Substitutions in a minibinder against a hemerythrin-like protein

A tryptophan on a helix was the landmark of this site, offering a broad aromatic face beside a run of small, hydrophobic and acidic residues. It belonged to the target, a hemerythrin-like domain-containing protein from a BD1-7 clade bacterium. Every structure described here was predicted, and every effect on binding was computed from those models rather than measured.

Target sequence: MTDMYTQLVEDHVVLTDLLNSLEVVFSHYDENTDFNPDLGLILDTLEYITNYPEAYHHPLEERAFKYLLKRHMGDANIIREIQTQHIALEEETLELTRLFNAVANDCVVPIEELKTRLRHYVDAQRQHISTENINIFPVLAKLEESDWWDIASGLAIENLPCLPDDPCRSAYLDTVQYIREQSEKAYPELAS

Starting minibinder, 83 residues: MTLEEVQEELKEKFNGGDDFYTVDLKDKKGQEWRIANLQDEKDPSMWYLHALSRKLKRAGSAKVPEDELLDAASDLAEEVLNQ

Predicted complex (target, then binder):
């Protein structure tokens, strides 16, 4: 397996762990407390998803998908479905970020609506990750170093820092660790 | 490969008309590098260029107008060849 493939797999593990923490956090969300770390945790998680999965993980996958489609590798219908899911998930992340920022600025939204929208989002993210892991990643696992050199060569300049050993990715893992620690302080059951 | 050979290949591939092409070269240590030129889909008058090693380390990157691309790619190739 190549370092690029390993990075994609590890990104899914990290995101799955964050989604599990997010689910616990929003299940207990209560805007009526004087100090509510839950809103901060939700916004920090959405910001992470915007700044790393969407900014680096998805573009790397999209370039790899273009490579697979050109070479007639994998199921083209599933690949195109996944590309559509990237668009839909990125729109949902933006909408949720706007919604929770509005709540942070004293907009009143029923708590059950907030929980329902976050539940749907978490479920959609999990299904997306599962579909990629089952249907696409086994095809990517067969690619050689020269294939990944070709894939990476076609990355747009704004996505270039996501390559293996780039300090950019390491900084985002520090962000994940911070969110995880704060979530575990608020909800000790996550420490298992 | 000499700088002159890289420059000639860059010209040939540019004149081939593709919106994405690469030229392979080696630095002084024998490390394999690739110059990649990518036309911007949103603004075809603009091009991205970068150098990427086989170990996926990058050297230099820029976004330039098409009429500056060959000169910019040549400068980047020279930097790589002298590493």
């Amino acid at each position: 397996m190549t370092d690029m493939y390993t990075q994609l797999v590890e990104d899914h593990v990290v995101l799955t762990d964050l989604l599990n923490s997010l689910e616990v956090v929003f299940s207990h969300y209560d805007e009526n407390t004087d100090f509510n770390p839950d809103l901060g945790l939700i916004l920090d998680t959405l910001e992470y998803i915007t700044n790393y999965p969407e900014a680096y993980h998805h573009p790397l996958e999209e370039r790899a998908f273009k490579y697979l489609l050109k070479r007639h590798m994998g199921d083209a219908n599933i690949i195109r479905e996944i590309q559509t899911q990237h668009i839909a998930l990125e729109e949902e992340t933006l909408e949720l970020t706007r919604l929770f920022n509005a709540v942070a600025n004293d907009c009143v939204v029923p708590i059950e609506e907030l929980k329902t929208r976050l539940r749907h989002y978490v479920d959609a993210q999990r299904q997306h990750i599962s579909t990629e892991n089952i249907n696409i990643f086994p095809v990517l696992a067969k690619l050689e170093e020269s294939d990944w050199w070709d894939i990476a060569s076609g990355l747009a300049i704004e996505n270039l820092p996501c390559l293996p050993d780039d300090p950019c990715r390491s900084a985002y893992l520090d962000t994940v660790q911070y969110i995880r620690e704060q979530s575990e302080k608020a909800y000790p059951e996550l420490a298992s | 490969m000499t700088l002159e050979e890289v420059q000639e290949e860059l010209k040939e591939k540019f004149n081939g008309g593709d919106d994405f092409y690469t030229v392979d070269l080696k630095d002084k240590k024998g490390q394999e590098w690739r110059i990649a030129n990518l036309q911007d889909e949103k603004d075809p008058s603009m091009w991205y260029l970068h150098a990427l090693s086989r170990k996926l380390k990058r050297a230099g990157s820029a976004k330039v107008p098409e009429d500056e691309l060959l000169d910019a790619a040549s400068d980047l190739a020279e930097e790589v060849l002298n590493q």

The binder faced the site with its beta strands. Its Leu52 and Ser53 made backbone hydrogen bonds to the tryptophan, target Trp149, while its Arg34 lay against that residue and formed a salt bridge with target Asp150. Binder Phe20 covered target Ser153 and Gly154. Each round was built on the current lead, initially this design, and compared with it.

In round 1, p.Lys57Arg left predicted binding essentially unchanged. On binder strand 4, lysine and arginine each formed a salt bridge with target Asp165, so either positive group appeared to serve. A new hydrogen bond from binder Arg34 to target Ser153 brought no evident benefit, and the starting design stayed.

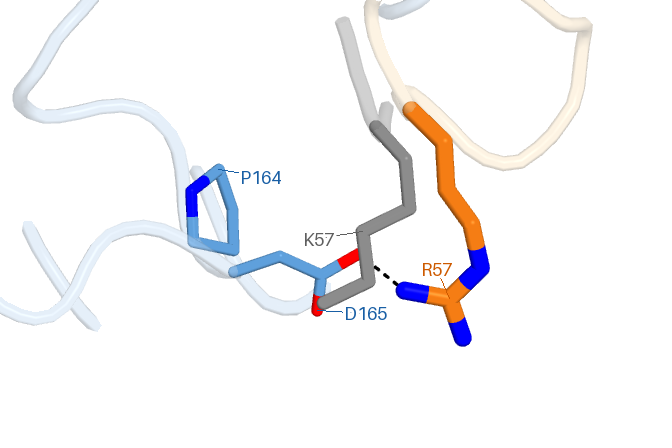
Binder p.Lys57Arg is shown with the old side chain gray, the new one orange, and target Pro164 and Asp165 blue. Only one of the repeated predictions is pictured each time, with dashes for its possible hydrogen bonds; the discussion ignores those that don't recur across predictions.

The modeled complex in round 2 suggested that p.Tyr48Trp/p.Leu56Val greatly loosened binding. On strand 3, tryptophan kept the tyrosine's contact with target Ile157 and also reached Glu158. On strand 4, valine retained target Met4 and Trp149 and added Ala152. These contacts did not explain the loss, and neither substitution could be blamed alone. Both were discarded.

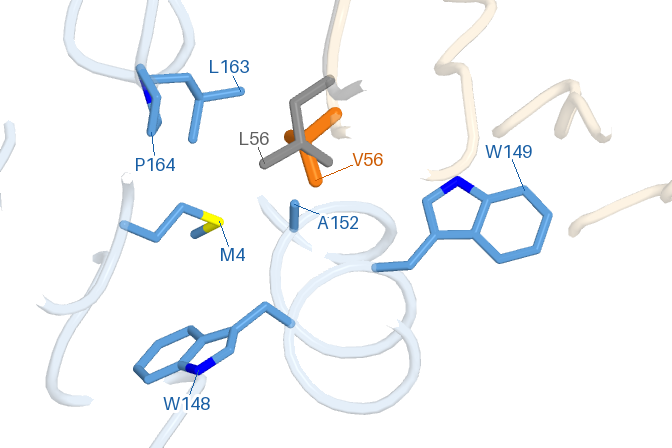
Binder p.Leu56Val is shown among target residues including Met4, Trp149 and Ala152.

Following p.Ala62Asp in round 3, the complex showed much the same predicted binding. This strand 4 position only grazed target Ile157 with either side chain, and was probably too peripheral for the added charge to matter. Alanine was retained.

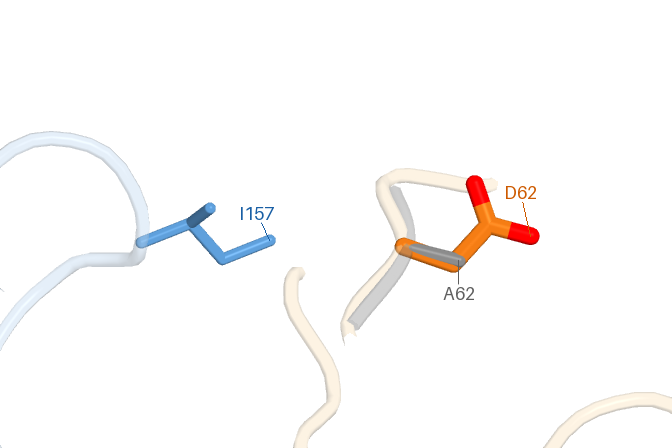
Binder p.Ala62Asp is shown with target Ile157.

In round 4, p.Arg54Met made little difference to computed binding. The arginine, in a binder loop, had rested against target Trp149; methionine did likewise and also met Ser146. A positive charge thus seemed dispensable here, but the current lead was not replaced.

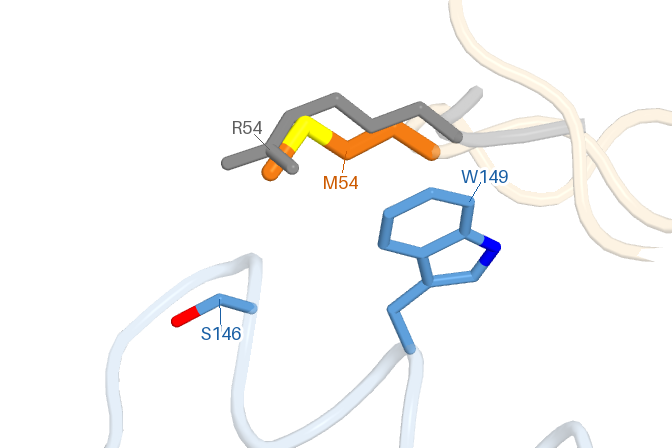
Binder p.Arg54Met appears with target Ser146 and Trp149.

The round 5 model suggested that p.Leu38Asn tightened binding. Leucine on strand 2 had leaned on target Gly154, whereas asparagine formed a hydrogen bond to the backbone of target Ser153. Small residues leave their main chain accessible, which plausibly made an amide the better partner. Binder Arg54 also gained contact with target Glu145. The variant became the current lead.

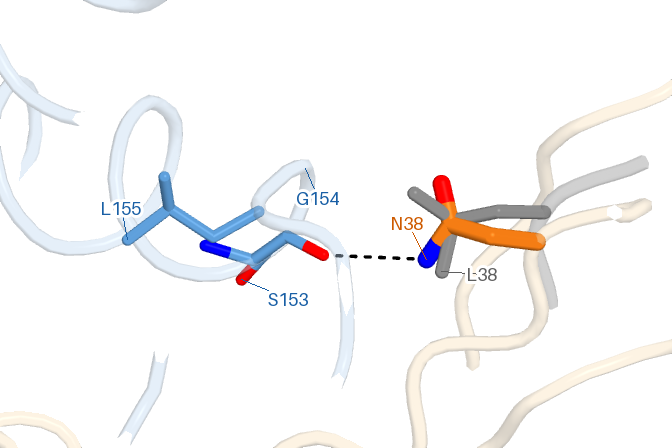
Binder p.Leu38Asn is shown with target Ser153, Gly154 and Leu155.

Following p.His50Phe/p.Arg54Pro in round 6, the complex showed improved predicted binding. Phenylalanine on strand 3 met target Ser153 and Leu160, as histidine had. Proline in the loop kept target Trp149 but gave up the arginine's salt bridge with Glu145, and binder Leu56 gained contact with target Ala152. A more hydrophobic ring or a stiffer loop might have helped, though their effects were not separated. Both substitutions were carried forward.

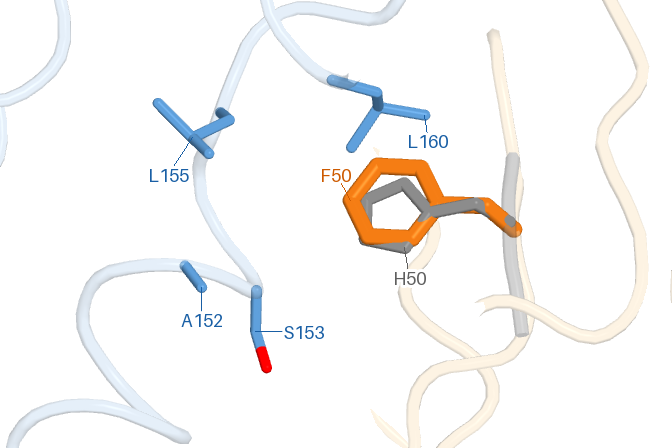
Binder p.His50Phe appears with target Ala152, Ser153, Leu155 and Leu160.

In round 7, p.Leu56Gln severely weakened predicted binding. The strand 4 leucine had occupied a hydrophobic patch formed by target Met4, Trp149, Ala152, Leu163 and Pro164. With glutamine, the binder could not be placed reliably on the target. A likely reason was the cost of stripping water from an amide in nonpolar surroundings. Leucine stayed.

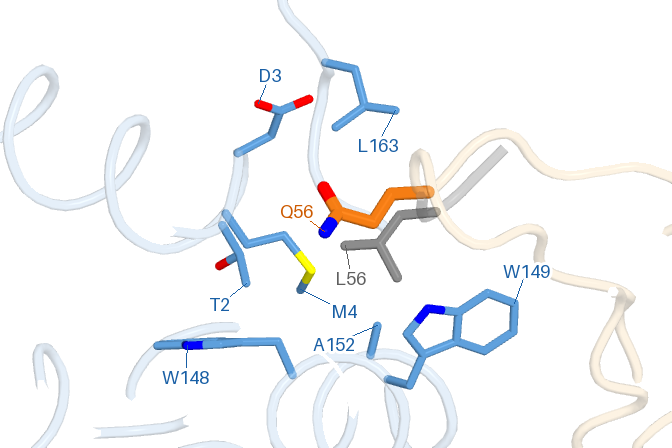
Binder p.Leu56Gln is shown among target residues including Met4, Trp149, Ala152 and Leu163.

The modeled complex in round 8 indicated that p.Tyr48Ile loosened binding. Isoleucine touched target Ala156 and Ile157 just as tyrosine had, while binder Ser61 lost its contact with target Ile157. Hydrophobic contact alone was apparently not all that counted at this strand 3 position, and the substitution was dropped.

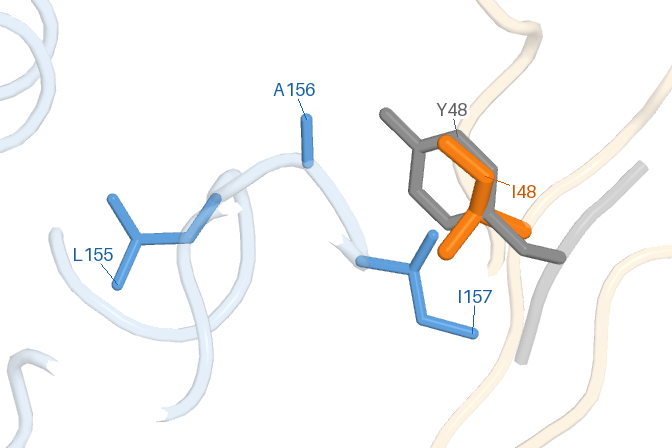
Binder p.Tyr48Ile is shown with target Leu155, Ala156 and Ile157.

After p.Lys55Asp in round 9, the complex showed about the same computed binding. The loop lysine had formed a salt bridge with target Glu145, which aspartate scarcely reached. That even a charge reversal was tolerated suggested that the pair contributed little, perhaps because water screened it. The current lead kept lysine.

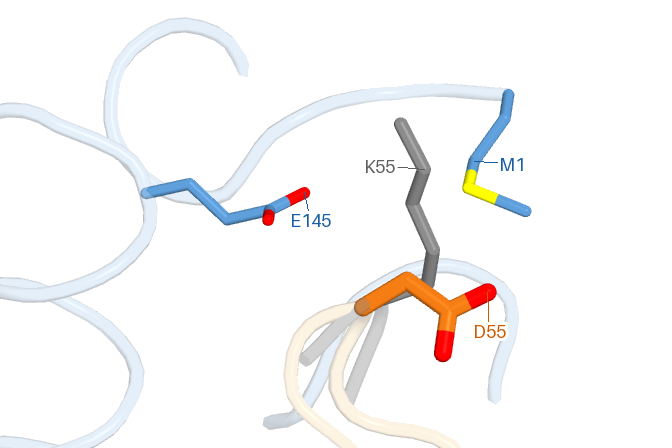
Binder p.Lys55Asp appears with target Met1 and Glu145.

In round 10, p.Ser53Arg/p.Arg58Gln greatly weakened predicted binding. On strand 3, position 53 lost its backbone hydrogen bond to target Trp149. On strand 4, Arg58 had lain along target Leu160 and Leu163 and paired with Asp166, whereas glutamine met Ile157 instead. The whole binder shifted, breaking the hydrogen bonds from its Asn38 and Leu52 and parting its Phe50 from target Leu160. New salt bridges from binder Asp18 and Asp19 to target Lys70 and Lys66, respectively, evidently did not compensate. Either substitution could have caused the shift, and neither was kept.

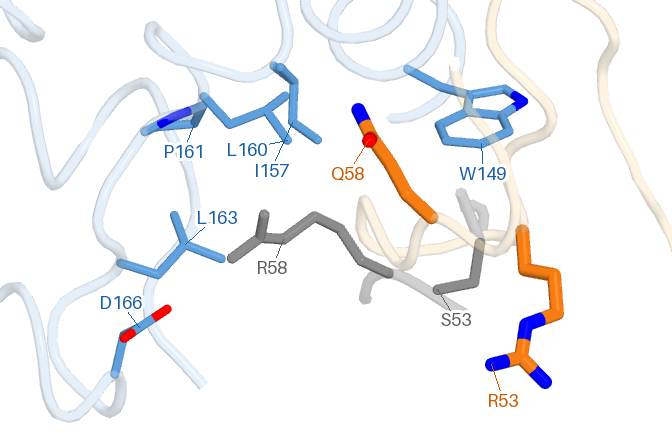
Binder p.Ser53Arg/p.Arg58Gln is shown with target residues including Trp149, Ile157, Leu160, Leu163 and Asp166.

The round 11 model suggested that p.Tyr48Trp, now made alone, loosened binding. The larger ring met the same target residues, Ala156 and Ile157, while binder Leu56 lost touch with target Pro164. The extra bulk may have disturbed how the strands were seated. Tryptophan was not adopted.

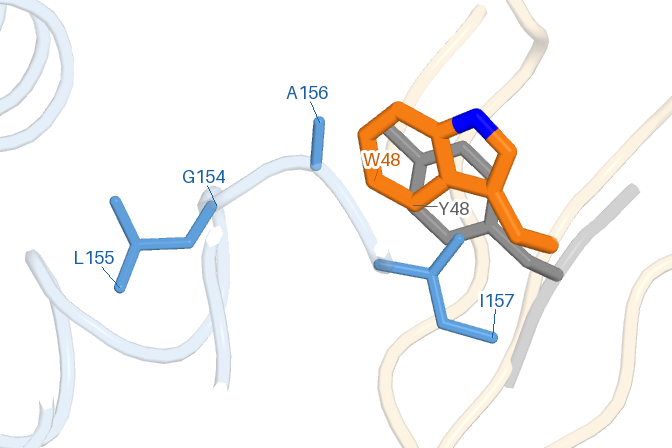
Binder p.Tyr48Trp appears with target Gly154, Leu155, Ala156 and Ile157.

Following p.Tyr48Asn in round 12, the complex showed improved predicted binding. Asparagine preserved the contacts with target Ala156 and Ile157 and added a hydrogen bond to the Ile157 backbone, which tyrosine, isoleucine and tryptophan had not made. Binder Asn38 gained a hydrogen bond to the backbone of target Leu155, and binder Glu41 a salt bridge with target Arg63. Together these plausibly outweighed the approach of binder Asp40 to the like-charged target Glu158, and the contacts lost by binder Leu56 and Ser61 with target Ala152 and Ile157. This design became the current lead.

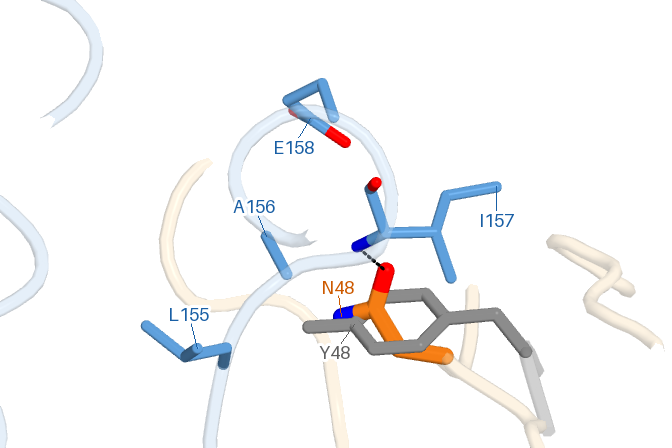
Binder p.Tyr48Asn is shown with target Leu155, Ala156, Ile157 and Glu158.

In round 13, p.Lys57Arg again left predicted binding about the same. Arginine preserved the salt bridge with target Asp165 and reached Leu163, while binder Leu56 traded target Leu163 for Ala152. Contacts along strand 4 seemed merely to be redistributed, and lysine stayed.

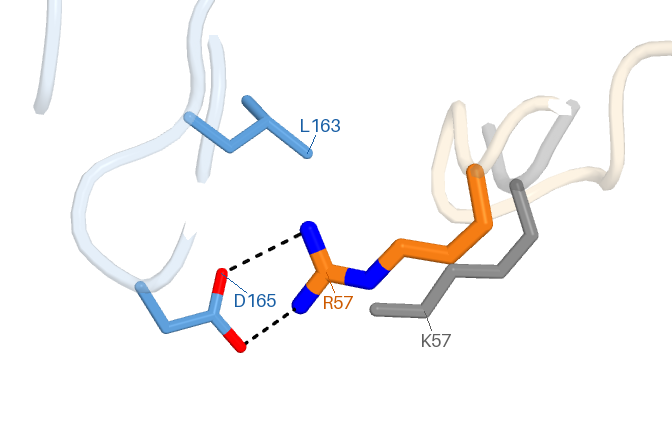
Binder p.Lys57Arg appears with target Leu163 and Asp165.

Modeling in round 14 suggested that p.Arg34Ile/p.Leu56Lys drastically loosened binding, and no dependable arrangement of the complex emerged. Isoleucine removed the strand 2 charge that had paired with target Asp150, while lysine put a charge where leucine had met target Met4, Trp149, Leu163 and Pro164. The result echoed that for glutamine at position 56, but either change could have contributed. The pair was rejected.

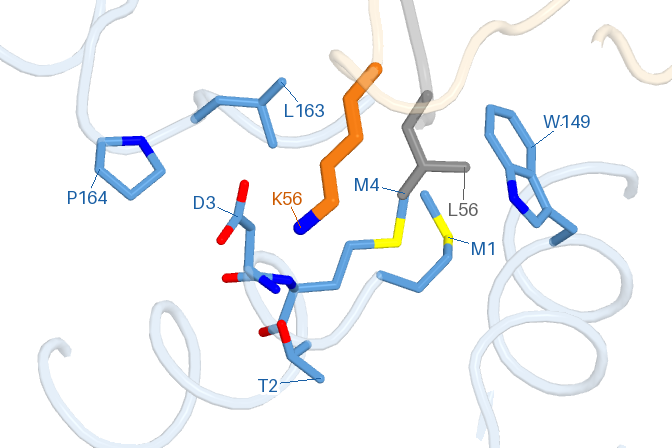
Binder p.Leu56Lys is shown among target residues including Met4, Trp149, Leu163 and Pro164.

Following p.Glu41Ser in round 15, the complex showed impaired predicted binding. The loop glutamate had formed salt bridges with target Arg63 and Lys66, whereas the short, neutral serine found no lasting partner. Binder Leu52 also lost its packing against target Trp149. Gains elsewhere, such as binder Phe50 reaching target Leu155, apparently fell short of these losses, and glutamate was retained.

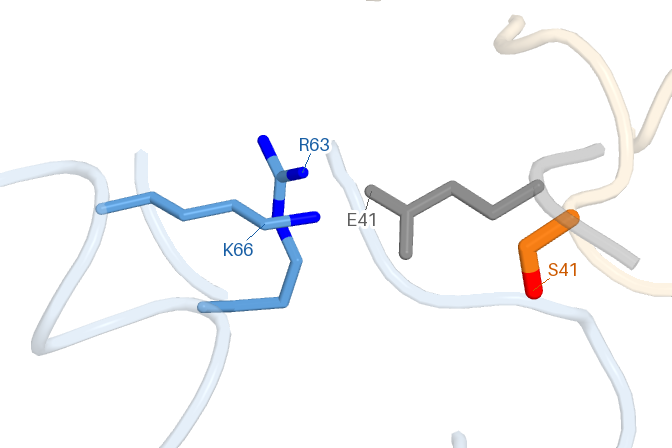
Binder p.Glu41Ser is shown with target Arg63 and Lys66.

In round 16, p.Leu56Gly left computed binding roughly unchanged. Leucine had nestled against target Met4, Trp149, Leu163 and Pro164, but glycine only brushed Met4 and Leu163. Binder Arg58 also lost contact with target Leu163. The contacts did not explain this tolerance, which suggested that glutamine had done harm by adding a polar group more than by removing leucine. The current lead stood.

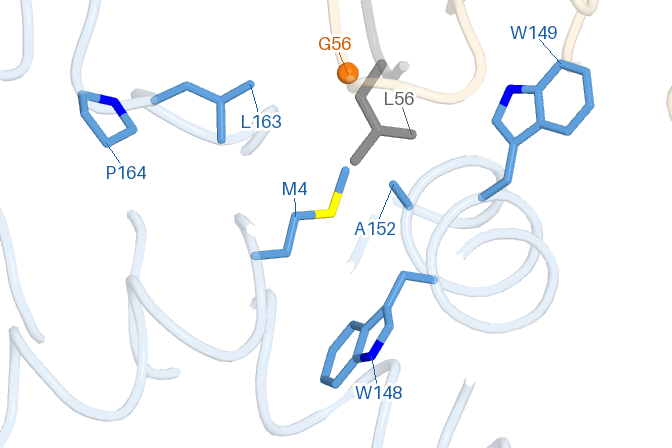
Binder p.Leu56Gly appears among target residues including Met4, Trp149, Leu163 and Pro164.

The modeled complex in round 17 suggested that p.Glu41Met/p.Lys63Arg loosened binding. Methionine forfeited the loop's salt bridges with target Arg63 and Lys66 and made no stable contact in their place. On binder strand 4, arginine kept the lysine's salt bridge with target Glu158 but lost its contact with Ile157. Round 15 made the missing glutamate a plausible cause, without excluding a cost from the arginine. Neither substitution was kept.

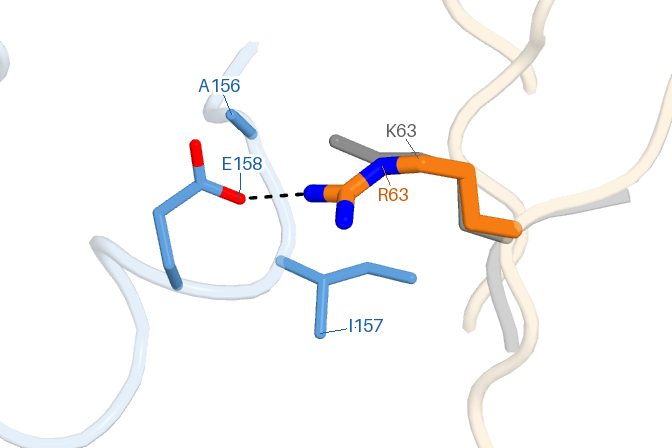
Binder p.Lys63Arg is shown with target Ala156, Ile157 and Glu158.

The best design overall was therefore the lead from round 12, carrying p.Leu38Asn/p.Tyr48Asn/p.His50Phe/p.Arg54Pro. Its predicted binding was far better than that of the starting design, and its interface was modeled with confidence.

Final sequence: MTLEEVQEELKEKFNGGDDFYTVDLKDKKGQEWRIANNQDEKDPSMWNLFALSPKLKRAGSAKVPEDELLDAASDLAEEVLNQ

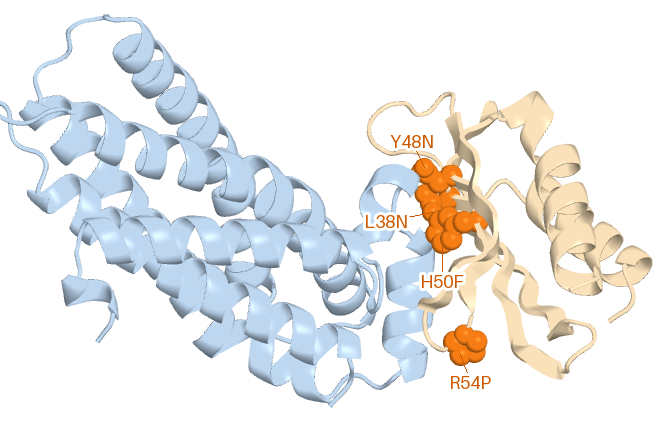
The whole final complex is shown with the target pale blue, the binder pale orange, and side chains that differ from the start as orange spheres.

Taken together, the predictions favored a binder that engaged the target's main chain. Asparagine at binder positions 38 and 48, each beneficial as a single substitution, supplied hydrogen bonds to the backbone of target Ser153, Leu155 and Ile157 and outperformed the larger, more hydrophobic residues tried there. Binder Phe50 and Pro54 were favored as a pair, presenting nonpolar surfaces to target Leu160 and Trp149. An acidic side chain was preferred at binder position 41, opposite target Arg63 and Lys66.

The favored models also preserved the backbone hydrogen bonds from binder Leu52 and Ser53 to target Trp149, and the salt bridges from binder Arg34 and Arg58 to target Asp150 and Asp166, although none of these positions was tested alone. Binder positions 55, 57 and 62 tolerated the changes tried. The predictions argued against removing the charge at binder position 41, altering 53 and 58 together, or placing a long polar or charged side chain at 56, where the target's hydrophobic patch accepted leucine or even glycine.